The target is a translational machinery protein from a Verrucomicrobiota bacterium, or possibly one domain of it. Its site is a helical surface with a strand alongside, and the binder is a 66-residue minibinder.

Target sequence: MKTQVGMWIDHREANIVFLSPAGERTRQIKSNVEKQLRRSGDSPSNERYETQMVPASDRRERGYMGHLANYYEEVFLSAHGADTVFIFGPGEAKGELRKQFQKRHFSERIVGFETADKMTPRQISEKVRNFYRTTPAILLGNGD

Starting binder: MKTKIEIADEGVELIKKNPDISPEDVEKLLEKFLKEQGLDEEDIAMLKSVLFQTYLEEKEERKKAQ

Predicted structure:
């Protein structure tokens, strides 16, 4: 079964659209920065005291870089089974995701790479559908 | 040594072998499977999230096919 993926990504969240003969599916992945904000609201008690005991500068640097790396890897693993991938977004996150594909030798699956501003989920789905509808099959690596 | 891609693919196959599994039971099954892979806690949490979402999608796809 062929699966075509397109995703809008920034450093806070990835909105993944999967297109297949069975239809369209979507998945959202939030980075550790976004998950950290939600955990702050979800866990009002004792863990905050232990967080205060960690040196702020060291914790912030190590946590942020480690969380972002895991976030980009999570996005990659969620999409790695796709036959083609279209990556778009406003900043450097799309480049970081591309590095995940590159270091695993999956770069040929990337058939589109564009700068795009913040979009609603509906706009993201439409952009992905339009991309795959209008992109010639030879550019999608289907030149069998 | 298995890559995270290989572990993820095996996790998907495990889900497919258990088509009627409940959400609670699949989470336990995935956690056991992932702990057997020698992954640290952060990688287990990441892959469990990826695989659980895959389970939900497989379940929804099966519902549509009926």

The target's helices present nonpolar Phe76, Leu77 and Phe106 among Asn70, Glu73, Glu74, His80 and Arg104, while its strand presents Arg25 and Arg27. The binder meets them with its first and third helices. Every structure and outcome here is a computed estimate, and nothing has been measured. Each candidate carries substitutions in the template, meaning the best binder so far.

Problem: Is changing leucine 47 to isoleucine expected to weaken binding relative to the starting template?

Solution: No, comparable binding is predicted. Either isomer at this third-helix position only grazes the target's Leu77, so there is probably little contact to gain or lose. The template stays.

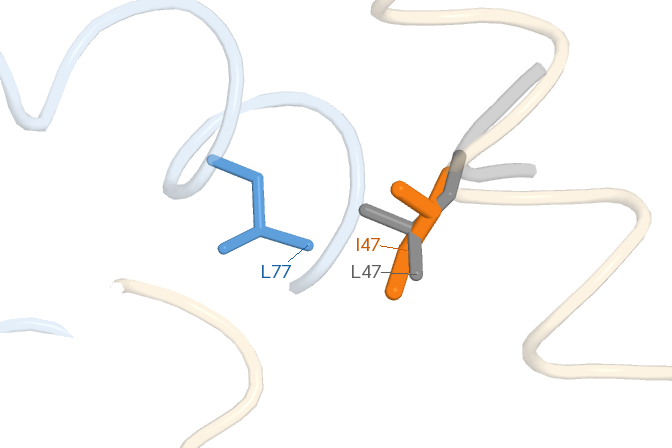
Leucine 47 to isoleucine beside target Leu77, with the old side chain gray, the new one orange and the target blue. Here and below, any dashes link polar atoms that lie close in one sampled model; the text goes by what most predictions agree on, which may be fewer bonds.

Problem: Should we prioritize a candidate combining lysine 4 to methionine, aspartate 9 to threonine and valine 50 to lysine?

Solution: No, predicted binding falls sharply. In the template, Lys4 forms a salt bridge with target Glu73, Asp9 hydrogen-bonds to target His80, and Val50 rests against target Leu77. The candidate cannot be placed reliably on the target. Losing a charge pair and putting a charge against leucine could both hurt, but we cannot separate the three substitutions.

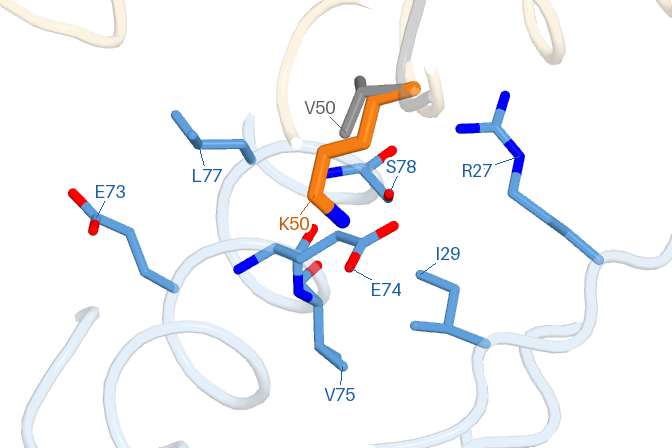
Valine 50 to lysine, overlaid on the template's pose, near target Glu74, Leu77 and Ser78.

Problem: Can you tell me whether aspartate 9 to glutamate is predicted to make the template bind more or less avidly?

Solution: Far less avidly, by prediction. Asp9, in the first helix, hydrogen-bonds to the target's His80, whereas Glu9 scarcely meets it. The charge is unchanged, which suggests that the extra methylene carries the carboxylate out of position.

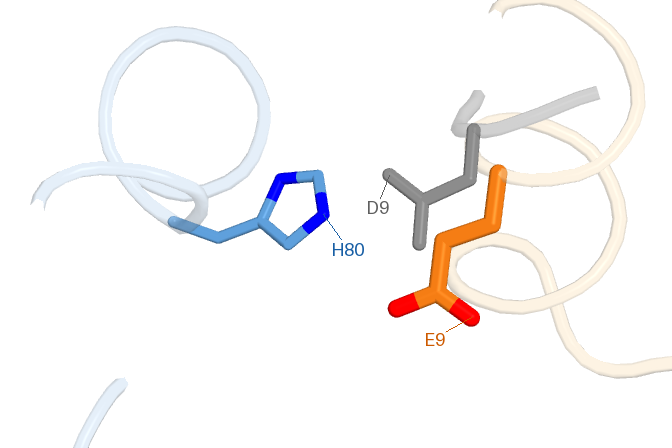
Aspartate 9 to glutamate beside target His80.

Problem: Is a candidate with glutamate 27 to serine, glutamate 42 to lysine and leucine 47 to isoleucine expected to bind worse?

Solution: No, it is predicted to bind better, and all three substitutions enter the template. The contacts do not explain why. Binder position 27, in the second helix, has no lasting target contact before or after, and position 47 still grazes target Leu77. In the third helix, Glu42 packs against and hydrogen-bonds to target Asn70, while Lys42 only brushes target Gly66 and Asn70. Shedding negative charge may suit a site bearing Glu73 and Glu74, but no single substitution can claim the gain.

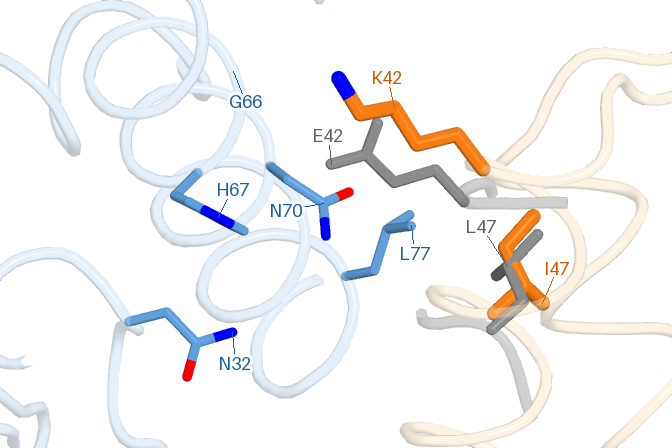
Glutamate 42 to lysine and leucine 47 to isoleucine, with target Gly66, Asn70 and Leu77.

Problem: Suppose the template acquires glutamate 57 to aspartate. Which way would predicted binding move?

Solution: Downward, the prediction says. Glu57, in the third helix, forms salt bridges with both Arg25 and Arg27 of the target. Asp57 lies against Arg25 but bridges only Arg27, so the longer acid seems better suited to spanning the pair.

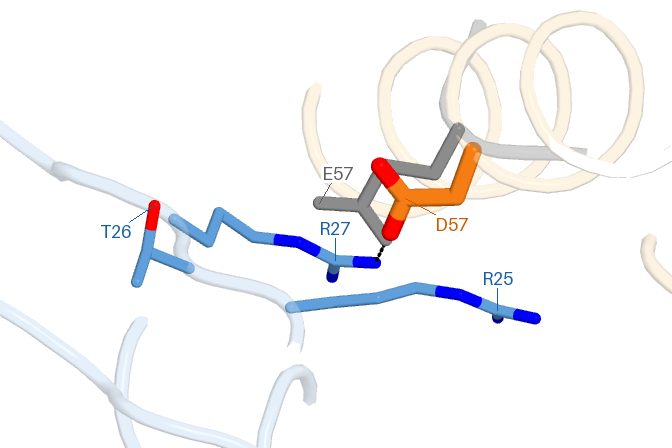
Glutamate 57 to aspartate beside target Arg25, Thr26 and Arg27.

Problem: Is weaker binding expected from isoleucine 5 to valine, methionine 46 to isoleucine and isoleucine 47 to alanine together?

Solution: Yes, weaker binding is predicted. Ile5, in the first helix, touches target Phe76, His80, Arg104 and Phe106, but Val5 keeps only Phe76 and His80. Positions 46 and 47 both lose touch with target Leu77. The binder's Lys4 also stops packing against target Glu73 and sits near the like-charged target Arg104. Thinner packing is a plausible cause, though the blame cannot be apportioned.

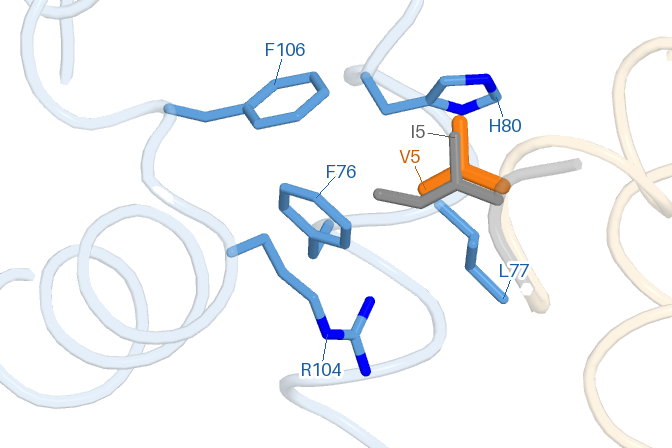
Isoleucine 5 to valine among target Phe76, His80, Arg104 and Phe106.

Problem: Should we give priority to lysine 4 to glutamate, combined with methionine 46 to phenylalanine and isoleucine 47 to threonine?

Solution: No, modelled binding drops steeply, and no dependable bound arrangement emerges. In the template's geometry, Glu4 would face target Glu73 with the same charge, a rigid ring would replace the flexible Met46 against the target helix, and Thr47 would add polarity near target Leu77. Any of these might contribute.

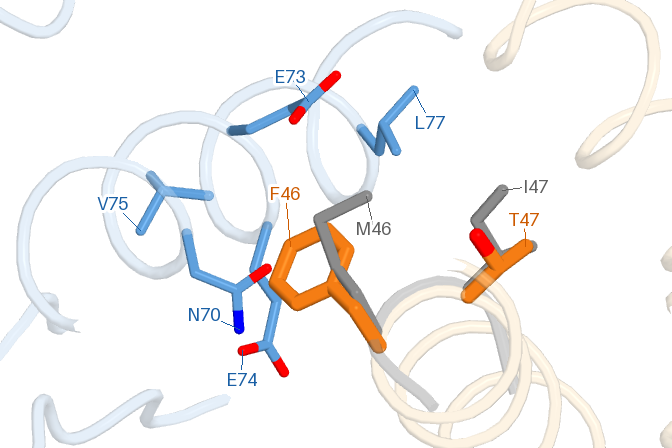
Methionine 46 to phenylalanine and isoleucine 47 to threonine, overlaid on the template's pose, near target Asn70, Glu73, Glu74 and Leu77.

Problem: May I ask whether aspartate 43 to glycine is expected to give more or less avid binding than the template?

Solution: Less avid binding is predicted. Asp43 sits close to the target's similarly charged Glu73, and Gly43 makes no lasting contact. Removing a repulsion ought to help, so the contacts leave this unexplained. Glycine's flexibility may destabilize the third helix.

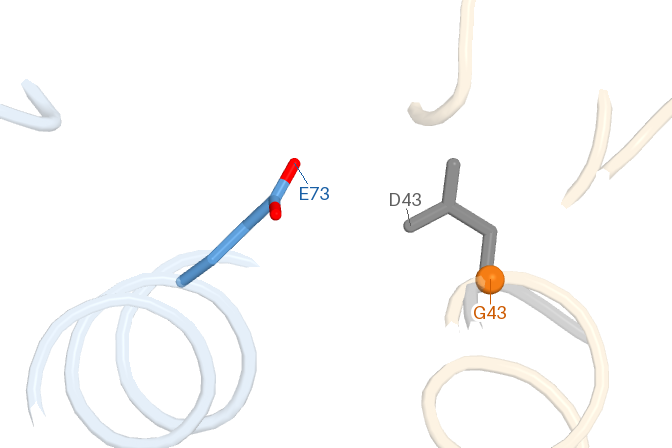
Aspartate 43 to glycine beside target Glu73.

Problem: Is the isoleucine 5 to leucine candidate expected to bind worse?

Solution: Yes, far worse in the prediction. Leu5 keeps target His80 and Phe106 but loses Phe76 and Arg104, and the binder's distant Thr54 loses its hydrogen bond to target Arg27. These isomers are the same size, so the fit apparently depends on where the side chain branches.

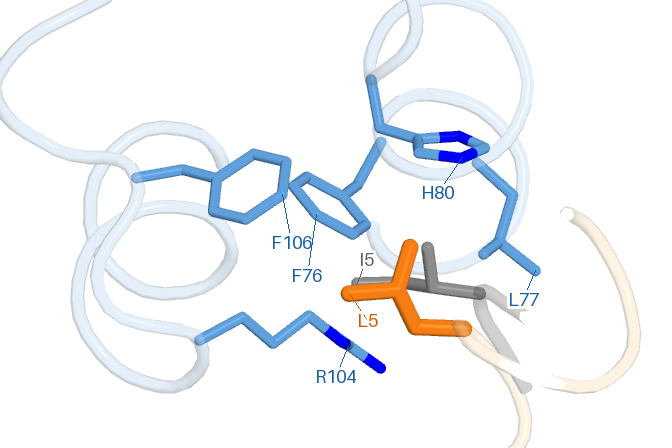
Isoleucine 5 to leucine among target Phe76, His80, Arg104 and Phe106.

Problem: If we change lysine 42 to arginine, in which direction does predicted binding move?

Solution: Probably nowhere, as computed binding stays about level. Arg42 settles against target Asn70, which Lys42 only brushes, but the binder's Lys4 loses its packing against target Glu73. The effects may cancel, and the template keeps Lys42.

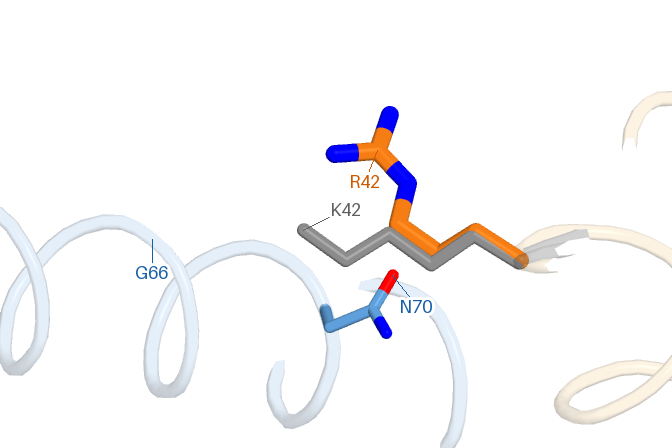
Lysine 42 to arginine beside target Gly66 and Asn70.

Problem: Is the glutamate 57 to lysine candidate expected to bind less well than the template?

Solution: Yes, much weaker binding is predicted. The acid that bridges target Arg25 and Arg27 becomes a base, and the candidate finds no convincing placement. Attraction has presumably turned into repulsion, consistent with the milder loss for aspartate, which keeps the charge.

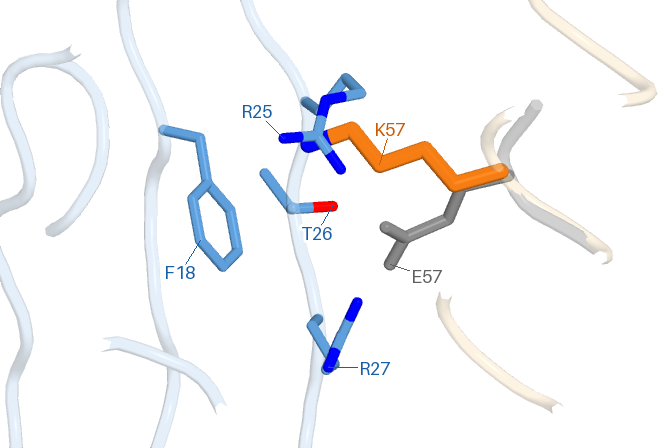
Glutamate 57 to lysine, overlaid on the template's pose, near target Arg25 and Arg27.

Problem: Should we prioritize alanine 8 to valine when choosing binders to make?

Solution: Yes, predicted binding rises, and Val8 joins the template. Ala8, in the first helix, hardly reaches target His80. Valine packs against both His80 and Leu77, and the binder's Lys4 now meets Leu77 too. The added methyl groups probably fill space that alanine leaves empty.

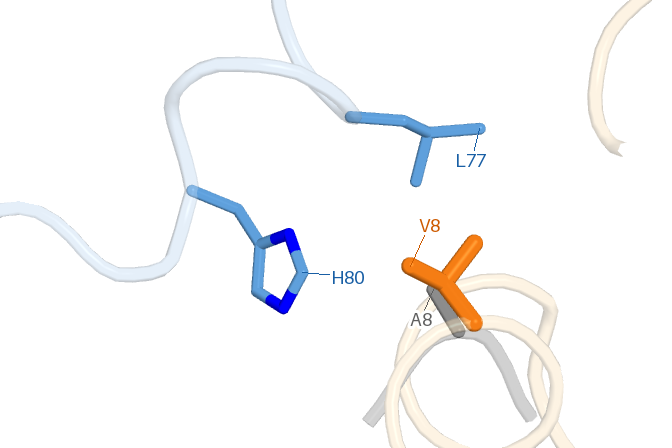
Alanine 8 to valine beside target Leu77 and His80.

Problem: Can you say whether methionine 46 to isoleucine, on its own, is predicted to make this template bind more or less avidly?

Solution: About equally avidly, as modelled. Met46 lies across target Asn70, Glu73, Glu74 and Leu77, while Ile46 retains only Asn70 and Glu74. Elsewhere, Lys4 loses target Leu77 and Ile5 loses target Arg104, though Lys42 gains packing against target Asn70. The contacts do not readily explain such tolerance. Met46 stays.

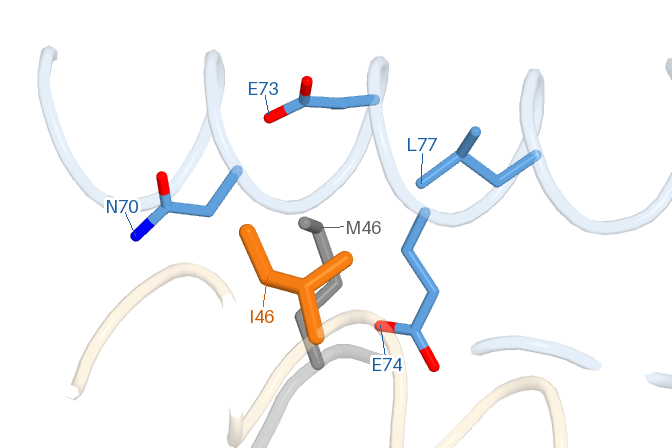
Methionine 46 to isoleucine among target Asn70, Glu73, Glu74 and Leu77.

Problem: Is serine 49 to arginine expected to make binding worse?

Solution: No, better binding is predicted, and Arg49 is carried forward. Ser49, in the third helix, offers a hydrogen bond to target Glu74. Arginine lies along that glutamate, forms a salt bridge with it and hydrogen-bonds to target Asn70. Its reach and positive charge appear to suit this acidic stretch.

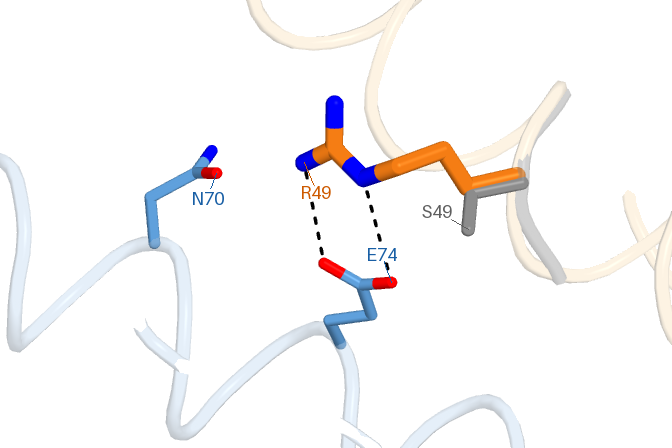
Serine 49 to arginine beside target Asn70 and Glu74.

Problem: Imagine the template acquires valine 8 to alanine, isoleucine 47 to leucine and arginine 49 to serine. Where would predicted binding go?

Solution: Steeply downward, by computation. Ala8 gives up the packing against target Leu77 and His80, and Ser49 keeps only a hydrogen bond to target Glu74. Leu47 does pack against Leu77, but that seemingly cannot offset undoing two individually favorable substitutions.

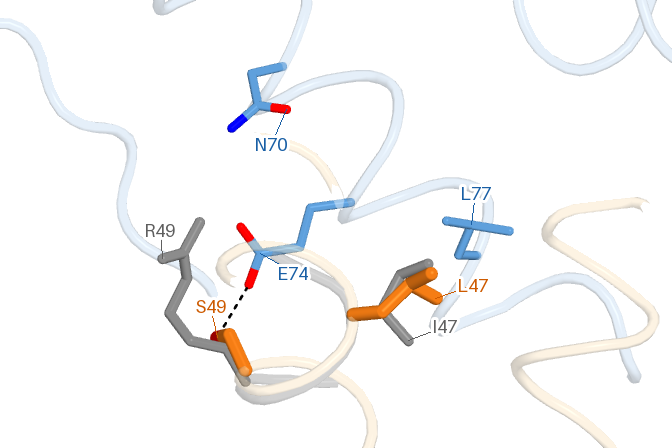
Arginine 49 to serine and isoleucine 47 to leucine, with target Asn70, Glu74 and Leu77.

Problem: Would a loss of binding be expected from aspartate 43 to asparagine?

Solution: No, comparable binding is predicted, and Asp43 remains. The neutral amide removes the like charge near target Glu73 and only skims that residue and target Asn70. The repulsion therefore seems minor, and the earlier loss with glycine more likely reflects glycine itself than the missing charge.

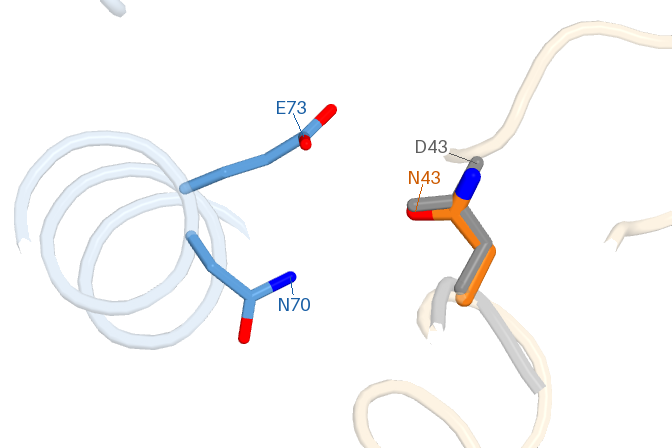
Aspartate 43 to asparagine beside target Asn70 and Glu73.

Problem: Should we prioritize arginine 49 to lysine together with threonine 54 to tryptophan and glutamate 57 to aspartate?

Solution: No, predicted binding falls. Lys49 keeps the salt bridge to target Glu74 but loses the hydrogen bond to target Asn70, against which the binder's Met46 also stops packing. Trp54 forfeits threonine's hydrogen bond to target Arg27 and finds no stable contact. Asp57 bridges both target arginines this time, so the missing hydrogen bonds may matter, although aspartate is also unfavorable alone in an earlier template.

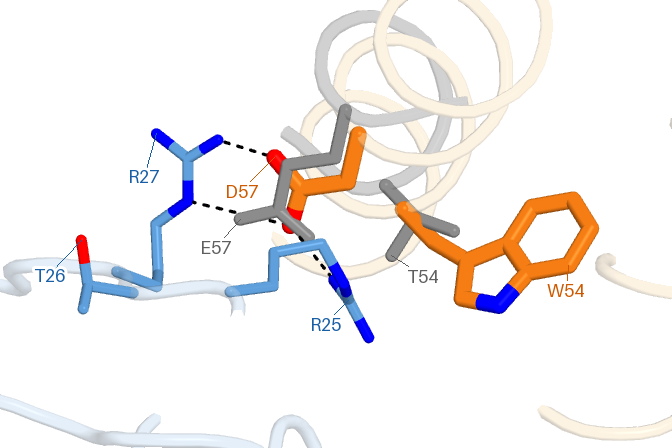
Glutamate 57 to aspartate and threonine 54 to tryptophan, with target Arg25, Thr26 and Arg27.

The best design overall is the template that carries glutamate 27 to serine, glutamate 42 to lysine, leucine 47 to isoleucine, alanine 8 to valine and serine 49 to arginine. It is predicted to bind far better than the starting binder, and its interface is modelled with confidence.

Final binder: MKTKIEIVDEGVELIKKNPDISPEDVSKLLEKFLKEQGLDEKDIAMIKRVLFQTYLEEKEERKKAQ

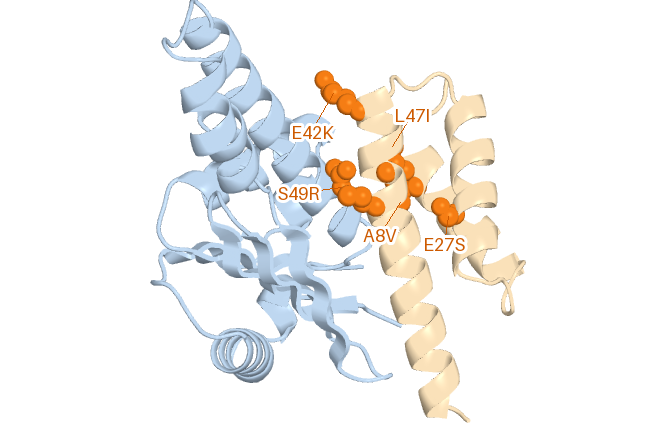
The final complex, with the target pale blue, the binder pale orange and the side chains that differ from the start as orange spheres.

What, then, does this target want? On the binder's first helix, the predictions favor closely fitted, beta-branched nonpolar side chains: Ile5 against target Phe76, His80, Arg104 and Phe106, and Val8 against target Leu77 and His80. Beside them, the short Asp9 hydrogen-bonds to His80, and Lys4 pairs with target Glu73.

On the third helix, they favor long side chains of complementary charge, with Arg49 facing target Glu74 and Glu57 facing target Arg25 and Arg27. Met46 and Val50 cover target Leu77, while Gln53 and Thr54 meet target Arg27, though of these four only Met46 is varied alone. Binder positions 42, 43, 46 and 47 each tolerate a conservative substitution.

The predictions argue against reversing or shortening the acid at binder position 57, lengthening the acid at 9, moving the branch at 5 and placing glycine at 43.